The binder covers a largely helical face of a methyltransferase domain-containing protein from Roseobacteraceae. Exposed tryptophans and leucines form a hydrophobic ridge there, bordered by histidines and polar loops.

Target sequence: MCHAALASLPVTEPERVLDAGCGSGAMSAALLQDLPAPPELHLLDLSPQMLAEAAARLPLETIRHQGMLGGGPLPCPPFSRILCAHVIEHCPDPLPPLQWLHEHLAPCGQLILVVSKPHWCTALLRWRWGNAAYHPEQVLGLLQQSGFINVEIRPNRKGPPSRTSCGYLARRA

Starting design, a 63-residue minibinder: QSIREELEELLELFAEKALKKYGIPIPDEKIEEAKDYFFNNIPEEEQEEGIEDLRELIEEQFQ

Predicted structure:
């Protein structure tokens, strides 16, 4: 039931966005080009060096959290949008971090997820975790099991389809 | 620059970035296995595509 969130859009309130496992901030940088107004942008990463790098890259003030997905609730209200790229394939079990992302979305909130696909290149990372890549149908199933709705595969639309990764859109009810 | 030289350069870059971002020390043995796989299993006419795939992975994975 996403109509209530859309019907009550507060023109003067910024969107609250989380970049979960933000790395150097590339996903946030790309999203900012598409938003009509600057969001309240939160960054989450285990590495304080990556958080500093992302904050320096981005043209707005950020709220930075050092931690991991599944490490307990963040001390803030839920997010209208969460970005998560190349995180879940490095977790021993992908369901807890996906459930954590779901729990941190506001009703009708959107997850934008990028996950590695099986490829000889991605096998280099498999050495440590044994599951460094997922076929798109596996990711769809994991998202559905985690409570997401309107799950969609979104391959790269601005260039040739990636052989090494795939994007997904999903919503919290 | 030859395909071998490009592959070696990219695999070294991959290992450097993986260590920096994830703390993953990729063993030299795994790097050599990747080189052997590439030249023994990827047809010559597909090797430029394989190089581009590795370059894209590095750009995307380590953002």
């Amino acid at each position: 039931m996403c109509h209530a969130a859309l019907a009550s859009l507060p023109v003067t309130e910024p969107e609250r966005v989380l970049d979960a496992g933000c790395g150097s901030g590339a996903m946030s940088a790309a999203l900012l080009q598409d938003l009509p107004a600057p969001p309240e942008l939160h960054l989450l990463d285990l590495s304080p060096q990556m958080l500093a790098e992302a904050a320096a890259r981005l043209p707005l003030e950020t709220i930075r959290h050092q931690g991991m997905l599944g490490g307990g609730p963040l001390p803030c209200p839920p997010f209208s949008r969460i970005l998560c790229a190349h995180v879940i394939e490095h977790c021993p079990d992908p369901l807890p971090p996906l459930q954590w992302l779901h729990e941190h979305l506001a009703p009708c909130g959107q997850l934008i997820l990028v996950v590695s696909k099986p490829h000889w290149c991605t096998a280099l990372l498999r050495w440590r975790w044994g599951n460094a890549a997922y076929h798109p149908e596996q990711v769809l199933g994991l998202l559905q099991q985690s409570g997401f709705i309107n799950v969609e595969i979104r391959p790269n639309r601005k260039g040739p389809p990636s052989r090494t990764s795939c994007g997904y859109l999903a919503r919290r009810a | 620059q030859s395909i071998r030289e490009e592959l070696e350069e990219l695999l070294e870059l991959f290992a450097e970035k993986a260590l920096k971002k994830y703390g993953i020390p990729i063993p030299d043995e795994k790097i050599e296995e990747a080189k052997d796989y590439f030249f023994n299993n990827i047809p010559e006419e597909e090797q430029e595509e394989g190089i581009e795939d590795l370059r894209e992975l590095i750009e995307e994975q380590f953002q």

The binder's first two helices lie along the target's ridge, from W120 to W129, while its third reaches the target's H86, H119 and R163. All structures and binding outcomes here come from a model, and none is a measurement. Each candidate is compared with the reference, the best design up to that point.

## Candidate 1: E29S, K30F, Y37F

Together, E29S, K30F and Y37F are predicted to benefit binding. On helix 2, F30 keeps the lysine's contact with target W127 and adds L124, plausibly because a ring suits this greasy surface. F37 meets target W120 as the tyrosine did, and position 29 makes no lasting contact either way. Credit can't be divided among the replacements, and all enter the reference.

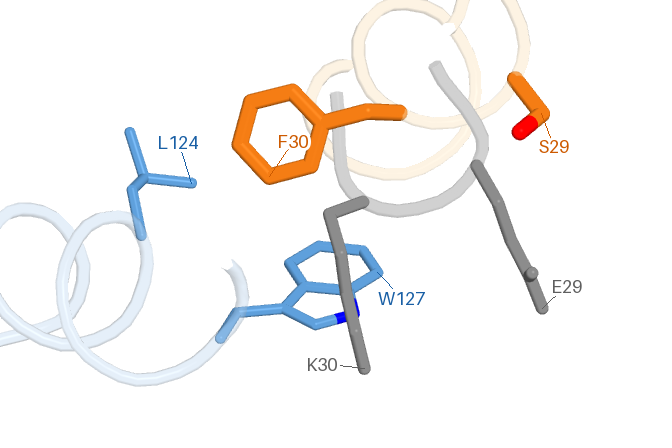
K30F and E29S with target L124 and W127, showing old side chains in gray, new ones in orange and target residues in blue. Throughout, dashed lines are the polar contacts of just the one model drawn; some don't hold up in repeat predictions, and the text doesn't count them.

## Candidate 2: L57T

L57T is worth a look, because it severely impairs predicted binding. The leucine, on helix 3, rests against target C121 and T122; with threonine, the model cannot place the binder reliably. Shortening a hydrophobic side chain while adding a hydroxyl may be too costly here. The reference stands.

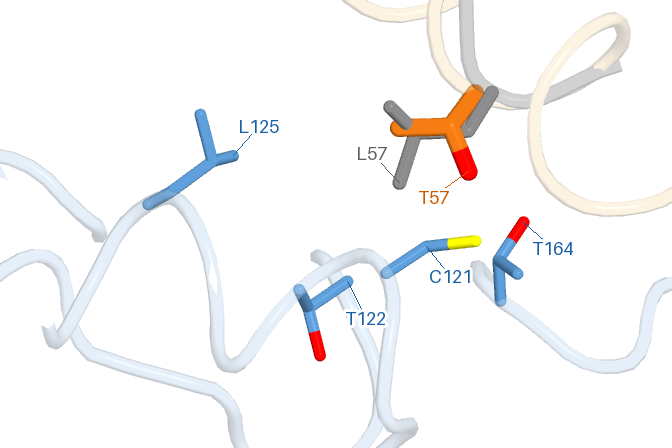
L57T with target C121, T122, L125 and T164.

## Candidate 3: F37A, G50H

In our computational screen, F37A with G50H weakens binding sharply, and no dependable complex emerges. Alanine removes the ring that met target W120, while histidine adds bulk where the binder's G50 grazes target W120 and C121. Either could be responsible, and neither is kept.

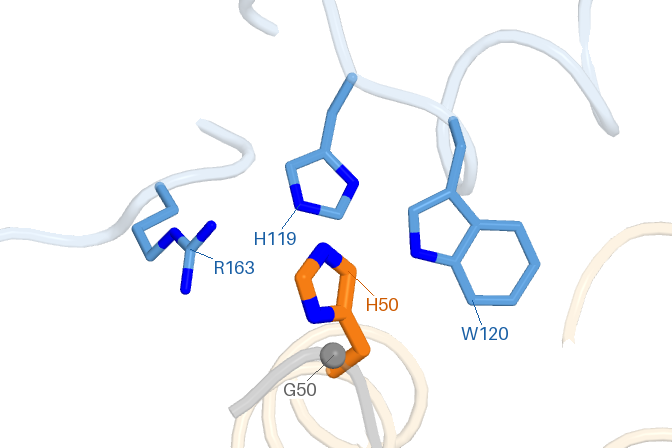
G50H with target H119, W120 and R163.

## Candidate 4: F37P, I42A, Q63S

Predicted binding under F37P, I42A and Q63S is badly impaired, with no trustworthy arrangement to inspect. Both F37 and I42 touched target W120, and proline may also distort helix 2. The binder's terminal Q63 bonded to target S24 through its backbone, which serine could in principle still do. We keep the reference.

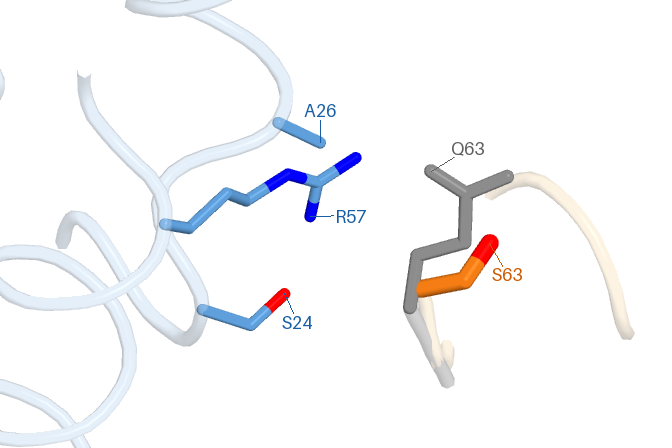
Q63S with target S24, A26 and R57.

## Candidate 5: F37N, E49V, L57N

In this model, F37N, E49V and L57N leave the binder far worse at binding, its position unresolved. Polar asparagines replace hydrophobic side chains that met target W120, C121 and T122, and valine cannot form E49's salt bridge with target R163. These likely losses can't be separated, and the set is dropped.

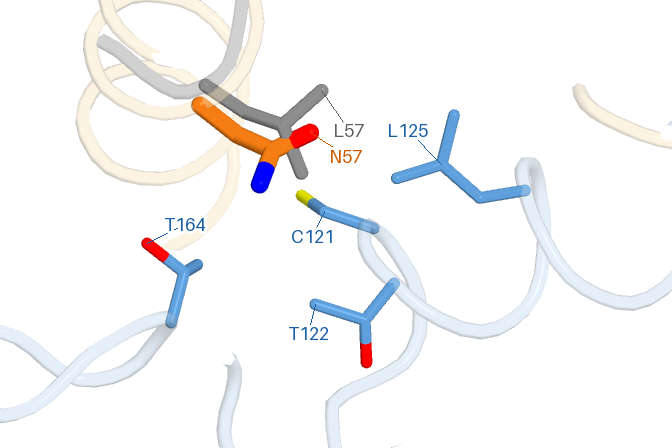
L57N with target C121, T122, L125 and T164.

## Candidate 6: F30L

Carrying F30L, the modelled complex appears less stable than the reference. Leucine still touches target W127 but trades L124 for R128. Hydrophobicity alone seems insufficient, and the broader ring may cover the ridge better. F30 stays.

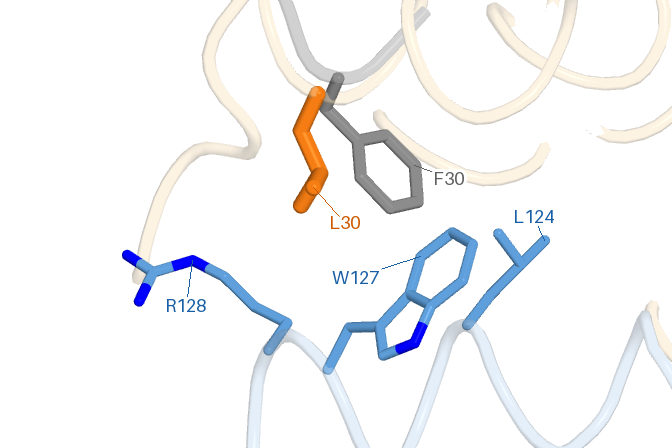
F30L with target L124, W127 and R128.

## Candidate 7: K20R, I26D

For predicted binding, K20R with I26D is beneficial. K20, on helix 1, had no persistent partner, whereas arginine forms a salt bridge with target E53. In the following loop, I26 leaned on target W129, and the aspartate only brushes R128. The bridge is a plausible source of the gain, though it isn't tested alone. Both replacements are carried forward.

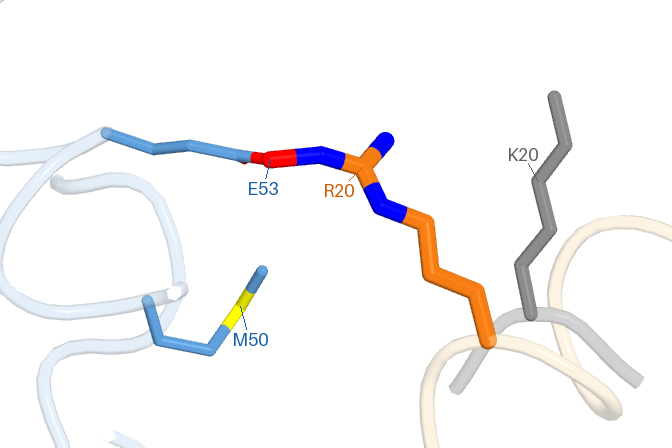
K20R with target M50 and E53.

## Candidate 8: L7Y, R20E

L7Y with R20E deserves a look, because the pair greatly impairs computed binding. The model finds no convincing complex. Glutamate would face target E53 with a like charge, and tyrosine may crowd target W120, which L7 only skimmed. The reference is unchanged.

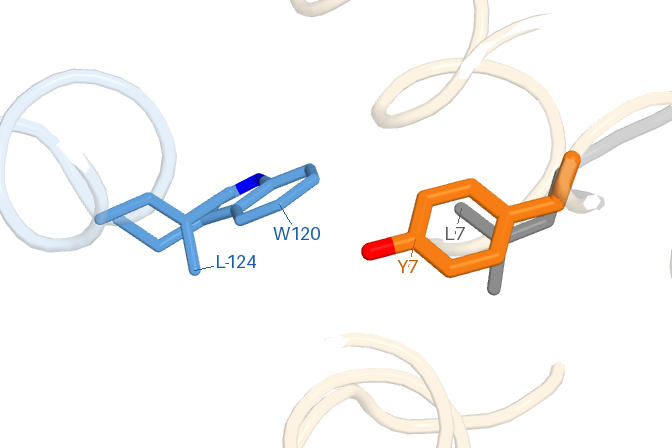
L7Y with target W120 and L124.

## Candidate 9: I42V

Our screen predicts that I42V strengthens binding. This loop residue touches target W120 before and after, but its neighbours rearrange: the binder's F37 moves from target W120 to A123 and L124, and its A34 also reaches L124. Meanwhile binder F14 loses target L124, and F30 loses W127. The smaller valine may let helix 2 settle differently along the ridge. It joins the reference.

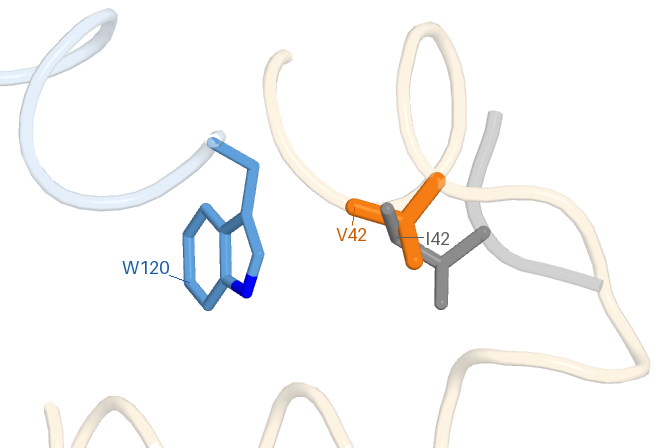
I42V with target W120.

## Candidate 10: L57V, E60K

Modelled binding under L57V and E60K is improved. Position 57 moves from target C121 to H119 and T164, while lysine gives up the glutamate's hydrogen bonds to target H86 and S165. On helix 1, L7, K21 and Y22 gain contact with target W120, H90 and L125, respectively.

Valine is shaped much like threonine, so L57T's trouble may have been polarity more than size, although the surrounding sequence differs. This pair becomes part of the reference.

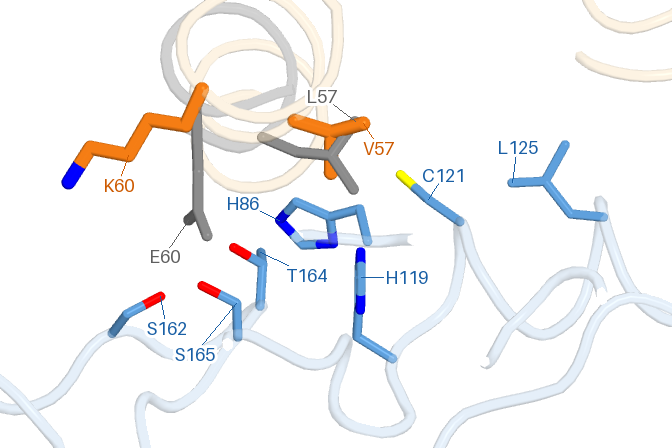
L57V and E60K with target H86, H119, C121, L125, S162, T164 and S165.

## Candidate 11: K17R, K60E

With K17R and K60E, the model makes the binder worse at binding. Position 17 stays clear of the target. The restored glutamate bonds to target S165, but the binder's nearby E56 loses its hydrogen bond to target T164, so regaining a bond need not be a net gain. Neither replacement is retained.

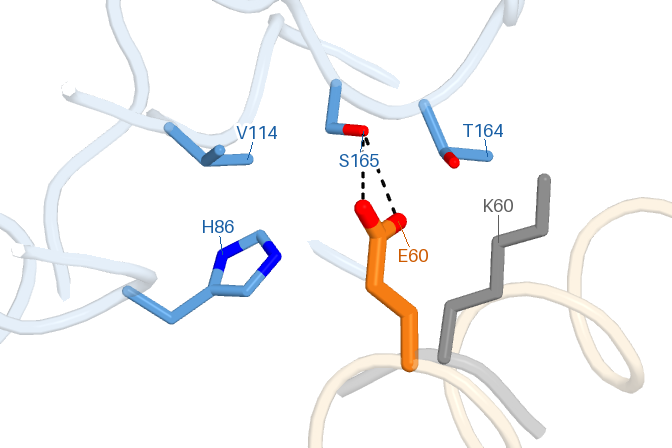
K60E with target H86, V114, T164 and S165.

## Candidate 12: F38W

Carrying F38W, the predicted complex appears far less stable than the reference and has no well-defined geometry. The phenylalanine sits against target W120, where there may be no room for a larger ring system. F38 stays.

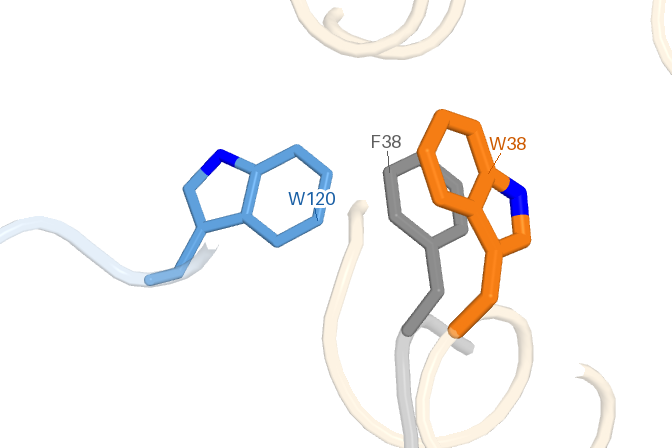
F38W with target W120.

## Candidate 13: F30L, Q61E

F30L with Q61E is very harmful to predicted binding, leaving the binder's placement uncertain. F30 now lies against target L124 and W129, and Q61 against H86. Leucine already cost something alone; a new charge beside the histidine may compound that. Both are discarded.

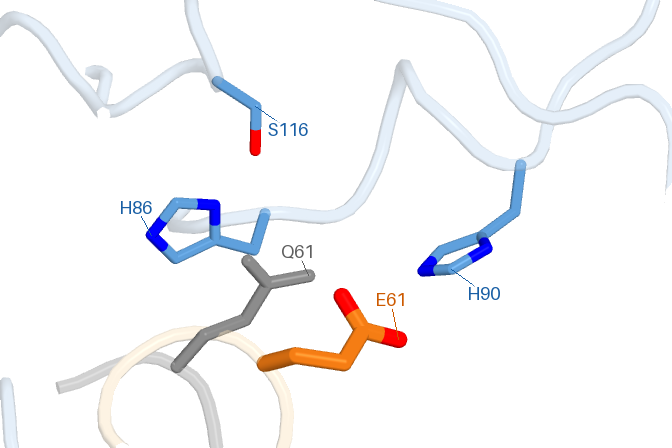
Q61E, laid onto the earlier design's pose, with target H86, H90 and S116.

## Candidate 14: K17R, K35V, K60E

The combination of K17R, K35V and K60E merits a look, because it impairs modelled binding. Positions 17 and 35 engage the target in neither form. E60 reaches target H86 and S165, while binder E56 again loses contact with target T164. This echoes candidate 11, with no evident rescue from valine, and the reference holds.

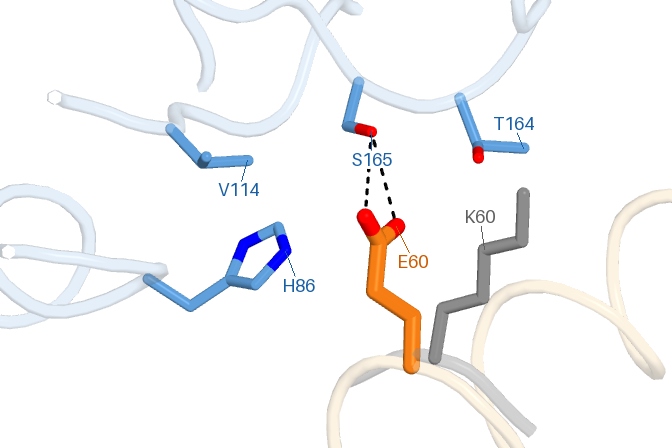
K60E with target H86, V114, T164 and S165.

## Candidate 15: F14L, K60E

In the screen, F14L with K60E is predicted to leave binding about unchanged. Position 14 is marginal, grazing target L125 before and L124 after. E60 bonds to target H86 and S165, while helix 1 loses the contacts gained in candidate 10. Glutamate at 60 is therefore not always a net cost, though F14L may compensate. The reference remains.

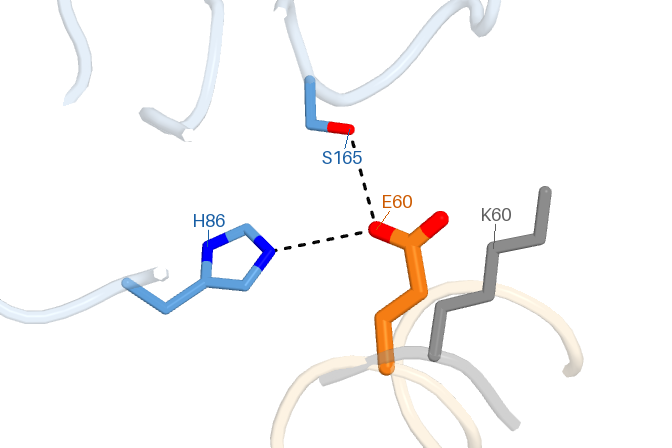
K60E with target H86 and S165.

## Candidate 16: F37Y

Computed binding under F37Y is heavily impaired. Phenylalanine touches target A123, L124 and W127; tyrosine keeps W127 but leaves the other two for W120. The binder's G50 also loses its backbone hydrogen bond to target W120. The added hydroxyl probably fits poorly in this nonpolar patch, so F37 stays.

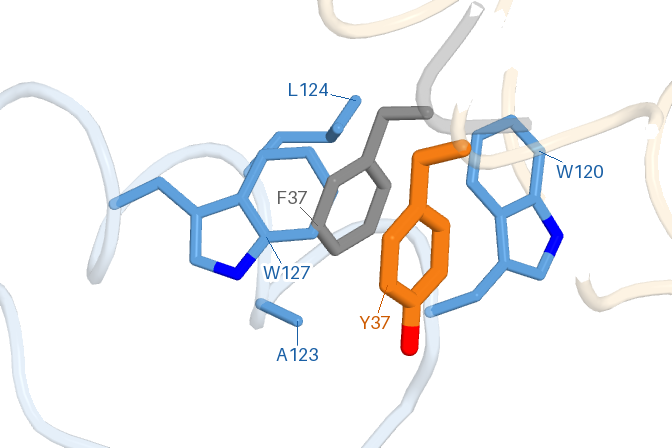
F37Y with target W120, A123, L124 and W127.

## Candidate 17: F30I, F38I

In this model, F30I and F38I leave the binder much worse at binding. It shifts on the target: position 30 exchanges target L124 and W129 for R128, and binder Y22 loses target H90 and L125. I38 still reaches target W120, but branched side chains seem poor substitutes for this pair of rings. The reference keeps both phenylalanines.

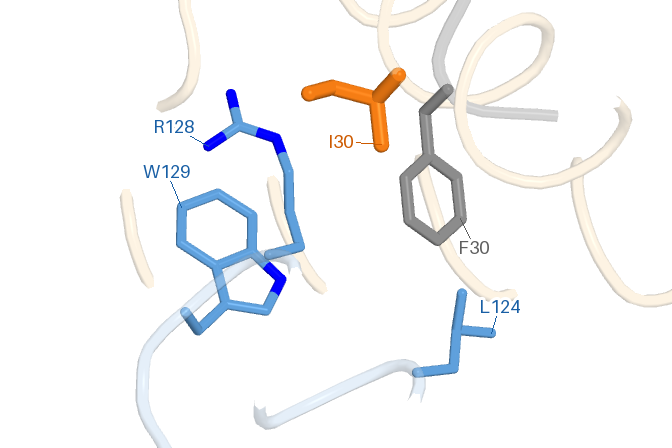
F30I with target L124, R128 and W129.

## Candidate 18: L7A, F38L

Carrying L7A and F38L, the computed complex looks much less stable than the reference. Alanine no longer reaches target W120, and L38 touches it without an aromatic face. Thinner cover around that tryptophan is a reasonable explanation, though we can't assign it to either replacement. Neither goes forward.

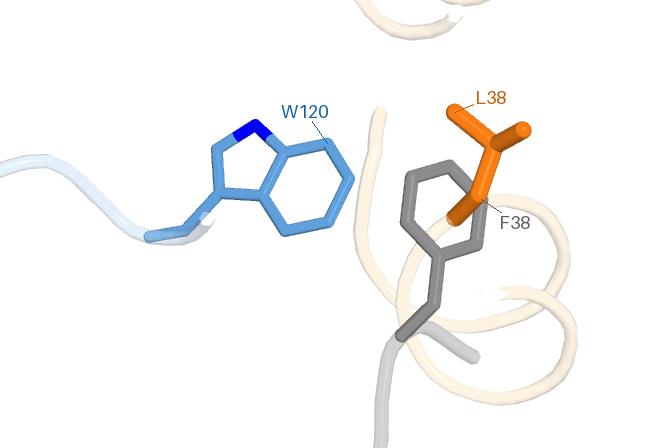
F38L with target W120.

## Candidate 19: N41K

For binding, N41K is predicted to be very harmful. Neither side chain at this helix 2 position makes sustained contact with the target, and the only loss seen is between binder Y22 and target L125. The contacts don't explain so large a drop. N41 stays.

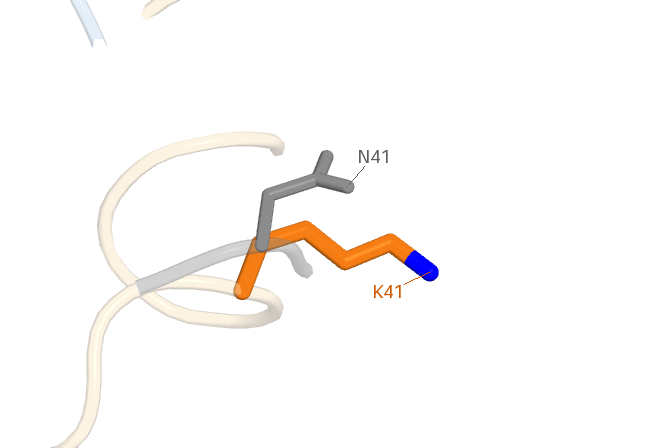
N41K, with no target residue close enough to draw.

## The resulting design

The overall best is candidate 10, which carries K20R, I26D, E29S, K30F, Y37F, I42V, L57V and E60K. It is predicted to bind far better than the starting design, with a confidently modelled interface.

Final sequence: QSIREELEELLELFAEKALRKYGIPDPDSFIEEAKDFFFNNVPEEEQEEGIEDLREVIEKQFQ

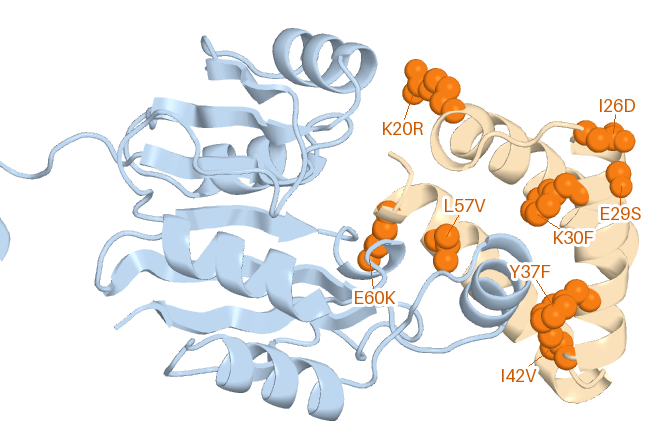
The whole final complex, with the target pale blue, the binder pale orange and side chains that differ from the start as orange spheres.

## What this target wants

The predictions favor close hydrophobic cover of the ridge. Binder L7, F38, V42 and L54 surround target W120, with G50 bonding to it through the backbone. Phenylalanines at binder positions 30 and 37 cover the target's A123, L124, W127 and W129 between them, helped by Y22 and I24 at W129. Binder position 57 appears to suit a small nonpolar side chain.

Around the edge, the favored design pairs charges: binder R20 with target E53, E33 with target R128, and E49 and D53 with target R163. Binder E56 adds hydrogen bonds to target S162 and T164. Support for these is less direct, since none is varied alone.

On the binder, the predictions argue against leucine at 30, tyrosine at 37, tryptophan at 38, lysine at 41 and threonine at 57. Smaller side chains at 7, 37 and 38 and reversed charge at 20 are also suspect, though seen only in combinations.